# Substitutions in a nanobody against a cupin type-2 domain-containing protein

The target was a cupin type-2 domain-containing protein from Pseudomonadota.

Target sequence: MAKQATHYIWSDLPSEHLRGSITRRFVTSETVMVGEVKFRKGDTVPRHSHPNEQFTHVISGALKFAFGDEGEQEIVVGAGGIVVIPSGLPHSVEALEDTLEYDIFNPPRQDWIDPASGFLRG

Starting nanobody, numbered sequentially like the target: QVQLQESGGGLVQAGGSLRLSCAASGTSFTIISMGWYRQAPGKERELVASIFMGGITKYADSVKGRFTISRDNAKNTVYLQMNSLKPEDTAVYYCAVRVFYEDEGGRPVVYWGQGTQVTVSS

Predicted structure:
Amino acid sequence: MAKQATHYIWSDLPSEHLRGSITRRFVTSETVMVGEVKFRKGDTVPRHSHPNEQFTHVISGALKFAFGDEGEQEIVVGAGGIVVIPSGLPHSVEALEDTLEYDIFNPPRQDWIDPASGFLRG
Amino acid sequence: QVQLQESGGGLVQAGGSLRLSCAASGTSFTIISMGWYRQAPGKERELVASIFMGGITKYADSVKGRFTISRDNAKNTVYLQMNSLKPEDTAVYYCAVRVFYEDEGGRPVVYWGQGTQVTVSS
């Protein structure tokens, strides 16, 4: 089968409301996923972990991450910053400002792809 | 809302094939992902295969190489081609569809089919 490039425009993709005011849309290949996530100030994501390695690139705003089982490592990632989250590292997030950020996952988040994954509980 | 029409189940001898289909109908929805789950007696419901809006597929290890999921976007229909069927594939198969409604604040909703029995005799 001949390989082909696929062009997407973020504004054409469905933007799903998750929790609080957080919205998300994403594209994926077989091996890599990119998600666009928007937060309003004060939105939170509770502590969780996943086997996917994650890069989070903040375009505007600021996110406070708390890493580890007890939140022992805190990092504030502002505009222009990127944080690399190793596979399995627990983390929680608080938006310190209205924030636009992009997540990159390897492998893709199966819980975002599967129709009835648990991430939709809310 | 969305209604799911499943078809294609039944009784088949080991080594045989079946094709399941699930058509989604309703008003003003966008399908994000579709998939098939199955539940054997005394077991938990498990993902069999899923397909994301860009065509990316995922399979349970137990069915890789034997089952193929596909979708027809014009008909809002997902198919599961099941080849080389084994007695352990015997289960009720459920279609699951995750949709997006802009009119409902962008919150994703998951619909389930009624289930179709697949029985594989030795």

All structures and effects on binding described here were computed by a prediction model, and none was measured in a laboratory.

## Step 1: G35Q and S50D

With G35Q and S50D, the binder was predicted to bind far less avidly than the starting design. G35 in CDR1 had only grazed target P115, while S50 in CDR2 had hydrogen-bonded to target D114. The variant could not be placed reliably on the target and was dropped. An aspartate facing D114 could be repelled, and glutamine might crowd P115, but the two effects were not separated.

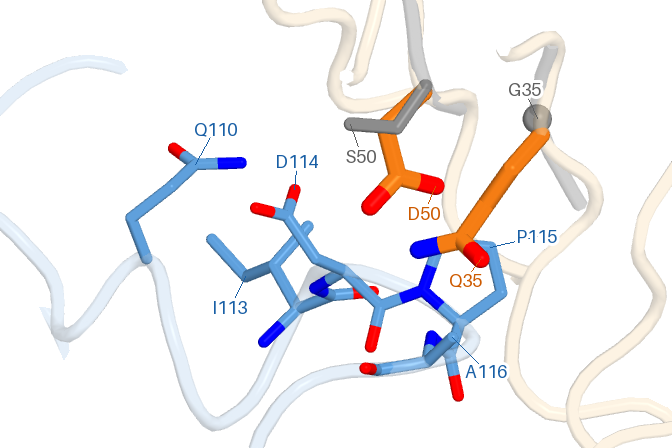
S50D and G35Q laid onto the earlier pose near target D114 and P115, with old side chains gray, new ones orange and target residues blue. Only one of the repeated predictions is pictured each time, with dashes for its possible hydrogen bonds; the discussion ignores those that don't recur across predictions.

## Step 2: R98V

Under R98V, interaction with the target was predicted to be strongly disfavoured, and the starting design was kept. R98 in CDR3 had formed a salt bridge with target E16, despite the nearby positive charge of target R24. It had also hydrogen-bonded to the target backbone at W112 and D114 and packed against target P115, F119 and L120. No dependable pose emerged with valine, which lacks the reach, charge and side-chain hydrogen-bond donors that probably let arginine link these parts of the target.

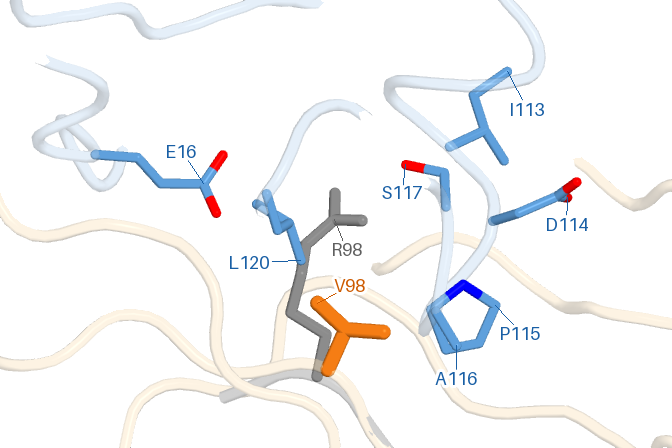
R98V laid onto the earlier pose, with target E16, D114, P115 and L120.

## Step 3: I56A and G106E

Judged against the best design so far, the predicted hold of the I56A and G106E variant was much looser. I56 in CDR2 had rested against target T28 and S29, and G106 in CDR3 had made a backbone-to-backbone hydrogen bond with target H17. The new pose was uncertain, and the pair was discarded. Alanine offers less packing surface, and glutamate may have disturbed a loop shape that depended on glycine's flexibility.

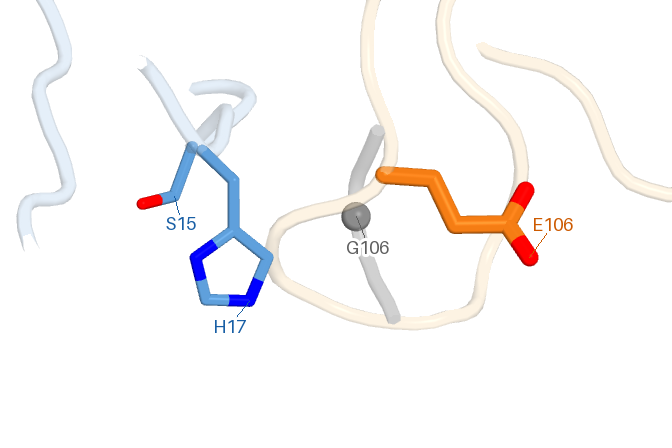
G106E beside target S15 and H17.

## Step 4: F52I

F52I lowered the predicted affinity relative to the best design so far and was not retained. F52 in CDR2 had packed against target F26 and T28, both in a strand, whereas the isoleucine variant had no well-defined placement. Since both side chains are hydrophobic, the loss suggested that this surface suited the broad, flat ring better than a smaller, branched group.

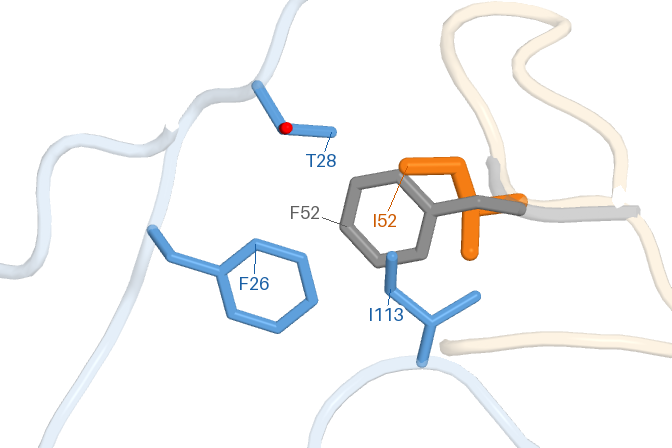
F52I with target F26, T28 and I113.

## Step 5: R98S and P108Q

With R98S and P108Q, the binder was expected to bind much less avidly, so neither was kept. Both positions lie in CDR3, where R98 had paired with target E16 and P108 had packed against target E16 and L120. No trustworthy complex was obtained. Serine, like valine, could not supply arginine's charge or reach, which may have been enough to explain the loss. The effect of P108Q remained unknown.

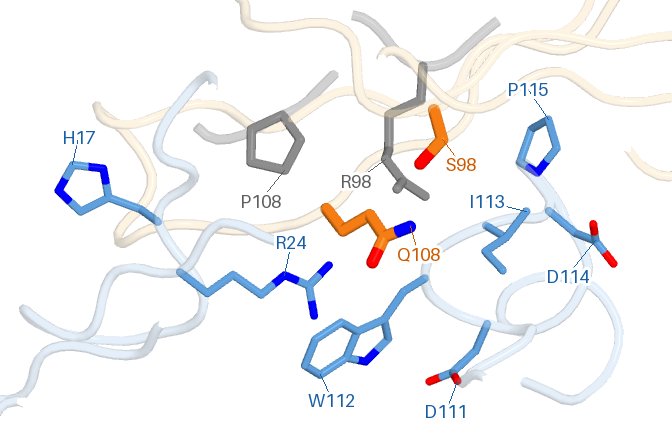
R98S and P108Q with target H17, R24 and D111 to P115.

## Step 6: A96V and G105Q

Under A96V and G105Q, the modelled interaction was heavily disfavoured, and the pair was set aside. In CDR3, A96 had packed against target P115, and G105 had made only marginal contact with target H17. The variant's position on the target was unresolved. Valine may have been too bulky beside the proline ring, although a change in loop shape from G105Q could also have contributed.

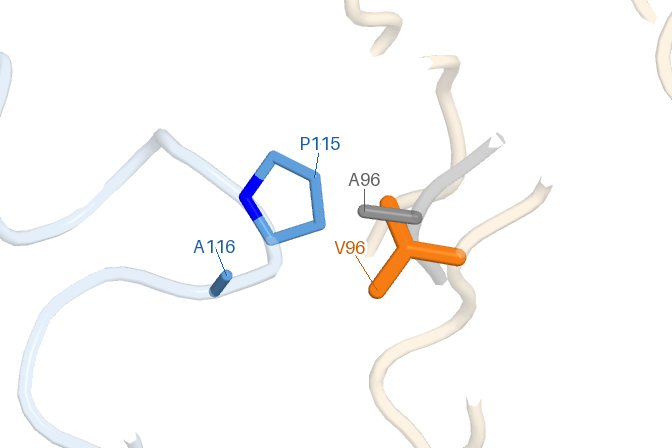
A96V next to target P115 and A116.

## Step 7: G106Q and R107T

Compared with the best design so far, the G106Q and R107T variant had a looser predicted hold and was not adopted. G106 had hydrogen-bonded through its backbone to target H17, which its CDR3 neighbour R107 only brushed. No reliable pose was found. Glutamine can in principle make the same backbone bond, so any cost at position 106 more likely involved loop geometry. R107T was not assessed separately.

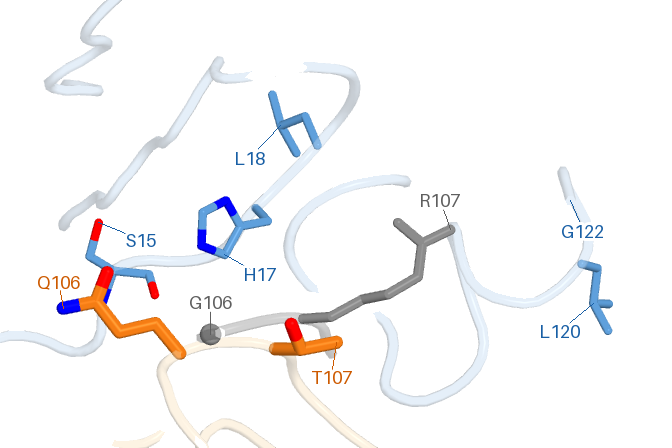
G106Q and R107T near target S15, H17 and L18.

## Step 8: A96Y

A96Y sharply lowered the computed affinity relative to the best design so far and was discarded. Alanine's methyl group had sat against target P115, and the tyrosine variant could not be positioned with confidence. Because this substitution was made alone, it gave more direct evidence than step 6 that the site had little room for a larger side chain.

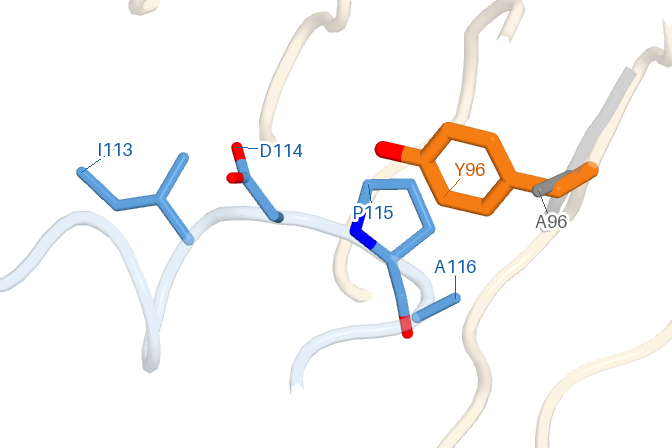
A96Y laid onto the earlier pose, beside target I113 to A116.

## Step 9: G35S and V110R

With G35S and V110R, the binder was predicted to bind far less avidly, and both were dropped. G35 had lain at the edge of target P115, and V110 in CDR3 had packed against target P115 and A116. The resulting pose was unreliable. A long, charged arginine was plausibly a poor match for this nonpolar patch, and even serine might have crowded position 35, but neither explanation was isolated.

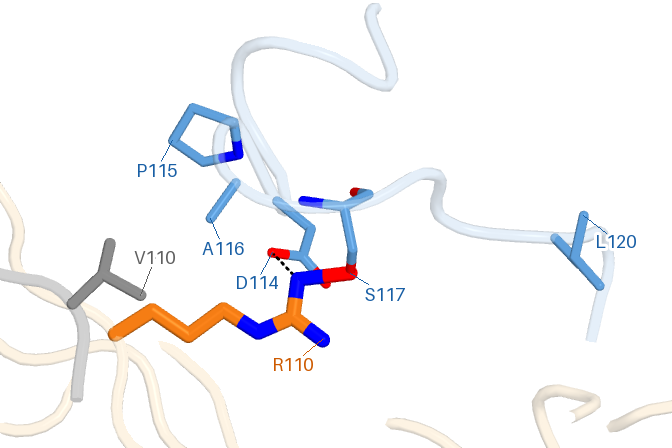
V110R with target P115, A116 and L120.

## Step 10: V110P

Under V110P, interaction with the target was computed to be strongly disfavoured, leaving the starting design in place. Valine had covered target P115 and A116, while the proline variant gave no credible pose. Proline is also nonpolar, but it restricts the backbone and lacks an amide hydrogen, so it may have distorted the end of CDR3.

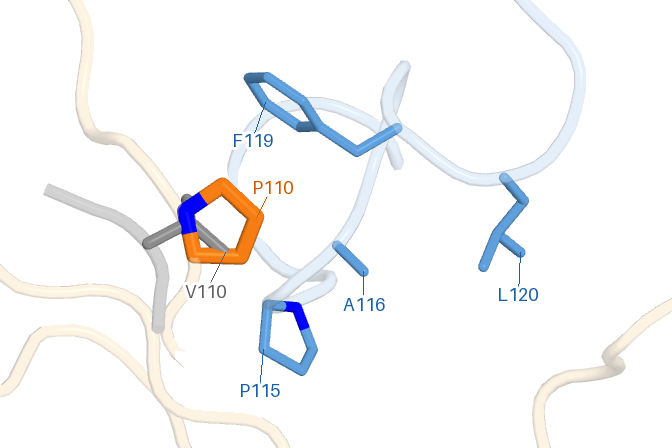
V110P with target P115, A116, F119 and L120.

## Step 11: I56G and K58N

Judged against the best design so far, the predicted hold of the I56G and K58N variant was about the same, and it was not carried forward. Glycine gave up the packing of I56 against target T28 and S29, only skimming target T28 and I113. Also in CDR2, N58 preserved the lysine's packing against target Q110 and added hydrogen bonds to target Q110 and D114. Elsewhere, binder F100 lost contact with target S15, and binder V110 with target P115. The new polar bonds may have offset the lost packing.

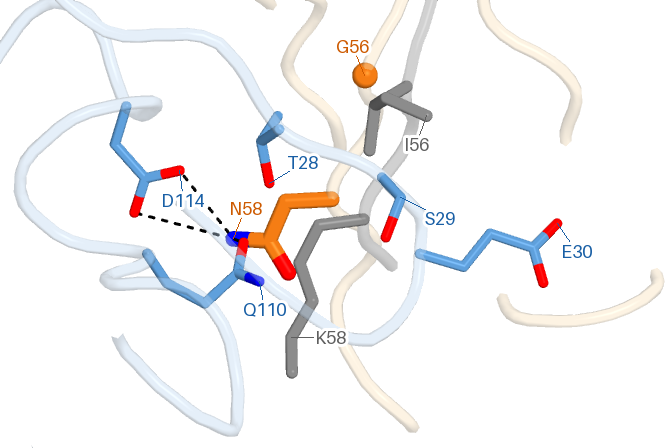
K58N and I56G with target T28, S29, Q110 and D114.

## Step 12: F52Y and A96V

Together, F52Y and A96V lowered the predicted affinity relative to the best design so far, and neither was retained. F52 had lain against target F26 and T28, and A96 against target P115, but the new contacts could not be established. Tyrosine preserved the ring while adding a hydroxyl. Since A96V had already appeared in a weaker variant, the loss could not be assigned to that hydroxyl.

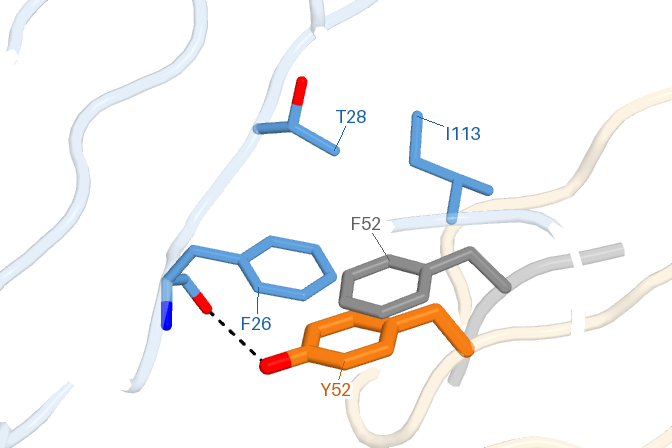
F52Y with target F26, T28 and I113.

## Step 13: S50Y and G106S

With S50Y and G106S, the binder was expected to bind much less avidly, and the starting design again stood. The original residues had hydrogen-bonded to target D114 and H17, respectively, and the variant had no dependable pose. Tyrosine would carry its hydroxyl much farther out than serine, perhaps overshooting D114. Replacing G106 again accompanied a loss, though again alongside another substitution.

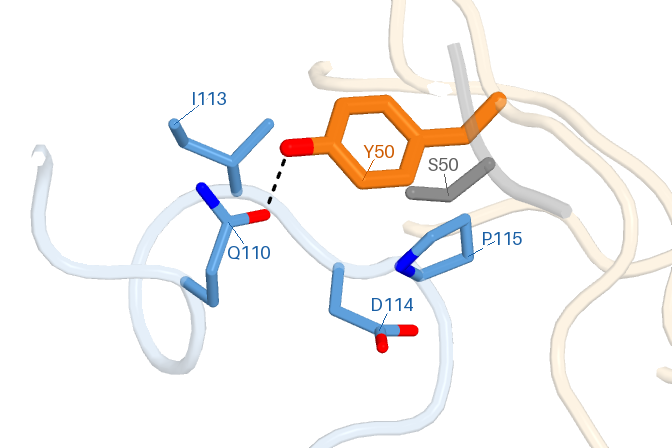
S50Y near target Q110, I113, D114 and P115.

## Step 14: G54Q

Under G54Q, interaction with the target was predicted to be favoured, and this variant became the best design so far. G54 in CDR2 had scarcely reached target Y8. Glutamine packed against that tyrosine and hydrogen-bonded to the target backbone at F26 and T28. Its amide can both donate and accept hydrogen bonds, which probably suited the exposed backbone of this strand. These gains apparently outweighed the loss of packing between binder V110 and target P115.

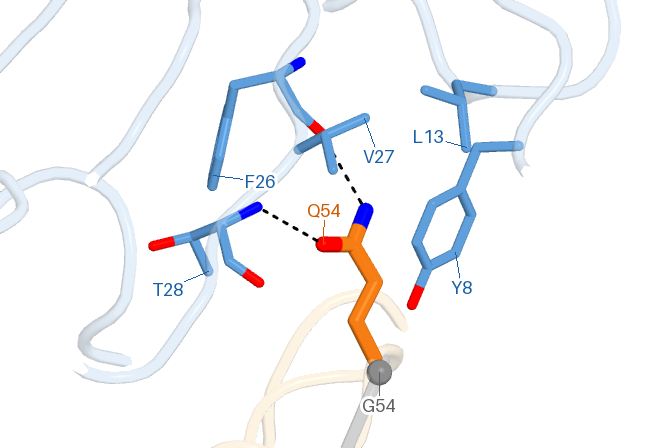
G54Q with target Y8, F26, V27 and T28.

## Step 15: S33V

Judged against the best design so far, now carrying G54Q, the modelled hold of the S33V variant was far looser, and S33 was kept. This CDR1 serine had hydrogen-bonded to the backbone of target I113 and packed against target P115. The valine variant could not be placed reliably. Losing the hydroxyl while adding branched bulk probably spoiled a close polar fit.

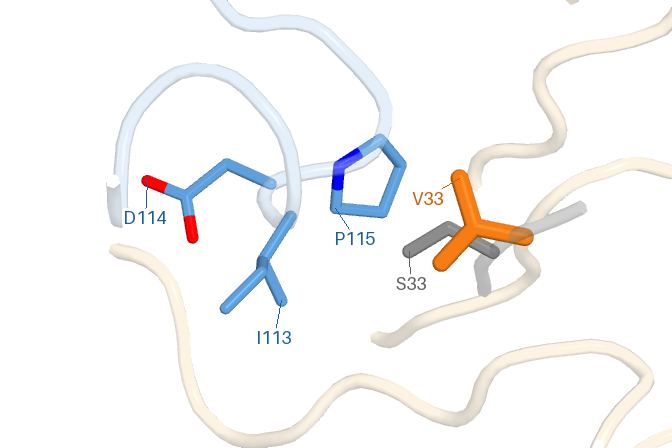
S33V with target I113, D114 and P115.

## Step 16: K58R and F100I

K58R and F100I greatly raised the predicted affinity relative to the best design so far, and both were carried forward with G54Q. K58 had packed only against target Q110, whereas arginine also reached target I113 and D114 and formed a salt bridge with D114. In CDR3, F100 had covered target P14, S15 and E16, while isoleucine retained only P14.

Elsewhere, binder T30 gained packing against target P14, binder S50 packed against target D114, and binder R98 added a hydrogen bond to the backbone of target P115. The new salt bridge was a plausible source of the gain, but the smaller residue at position 100 might also have let the binder settle closer. Neither substitution was tested alone.

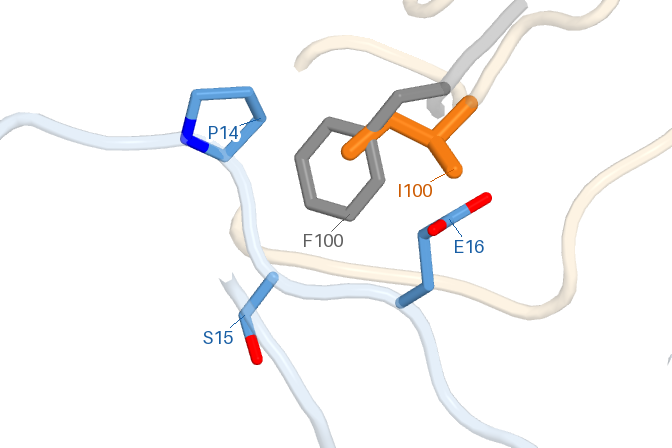
F100I with target P14, S15 and E16.

## Step 17: S50G and R58W

With S50G and R58W, the binder was predicted to bind less avidly than the step 16 design, which was retained. Glycine lost the serine's hydrogen bond and packing with target D114. Tryptophan still packed against target Q110 and I113 but made no salt bridge or other contact with D114. Binder S33 also lost its packing against target P115, while binder P108 gained contacts with target L18 and R121. The added packing apparently did not compensate for removing polar partners from the aspartate.

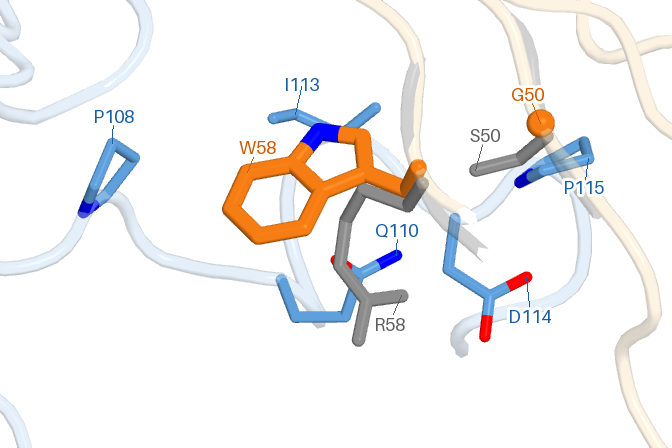
R58W and S50G with target Q110, I113, D114 and P115.

## Step 18: I56A and V110A

Under I56A and V110A, the computed interaction was disfavoured, and the pair was dropped. Packing of I56 against target T28 and S29 shrank to a slight touch on T28. Packing of V110 against target A116 gave way to glancing contact with target P115 and A116. Binder S50 also lost its packing against target D114, and binder R98 its hydrogen bond to target P115. The shorter side chains probably left the interface less well filled, though their separate costs were unknown.

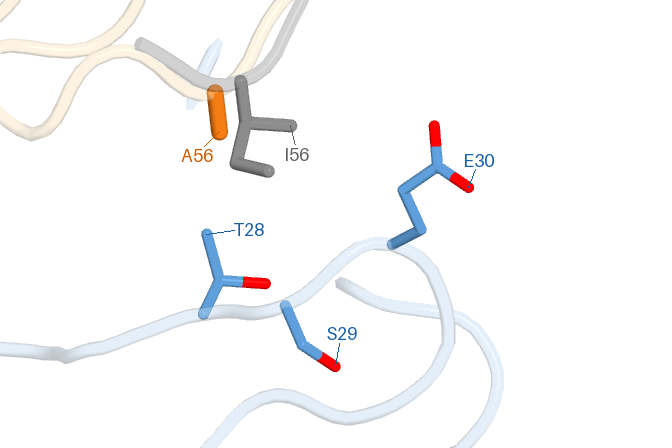
I56A with target T28, S29 and E30.

## Best design and the target's predicted preferences

The best design overall carried G54Q, K58R and F100I. It was predicted to bind far more strongly than the starting nanobody, with a confidently modelled interface.

Final sequence: QVQLQESGGGLVQAGGSLRLSCAASGTSFTIISMGWYRQAPGKERELVASIFMQGITRYADSVKGRFTISRDNAKNTVYLQMNSLKPEDTAVYYCAVRVIYEDEGGRPVVYWGQGTQVTVSS

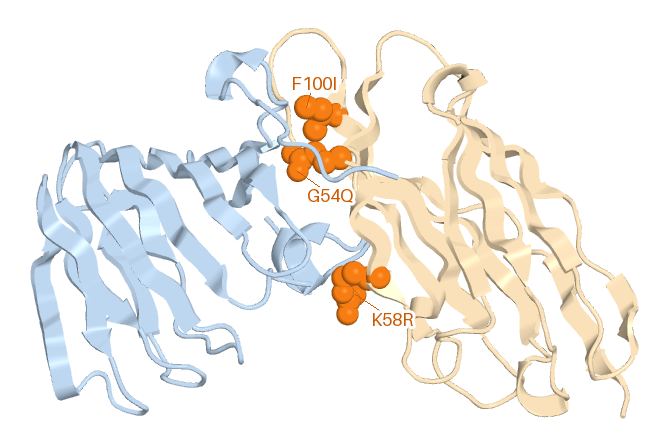
The final complex, with the target pale blue, the binder pale orange and the side chains that differ from the start as orange spheres.

The predictions favoured a binder that closely enclosed target residues I113 to A116. Arginine at binder position 98 tied this segment's backbone to target E16, and small hydroxyl-bearing residues suited positions 33 and 50. At position 58, arginine paired with target D114, although its benefit was seen only together with isoleucine at 100. Target P115 and A116 were met by a small alanine at 96, valine at 110 and the binder's framework residues Y37 and W112, the latter two never varied.

Along the target strand from F26 to T28, the predictions favoured phenylalanine at binder position 52 and a glutamine at 54 that could bond to the backbone. Isoleucine at 56 added packing, though one variant lost it without a net predicted cost.

The changes the predictions most clearly argued against were replacing R98, putting valine at 33, a bulky residue at 96 or proline at 110, and exchanging the ring at 52 for isoleucine. Paired substitutions suggested, less firmly, keeping glycine at 35 and 106, avoiding acidic or bulky residues at 50, and not depriving target D114 of its polar partners.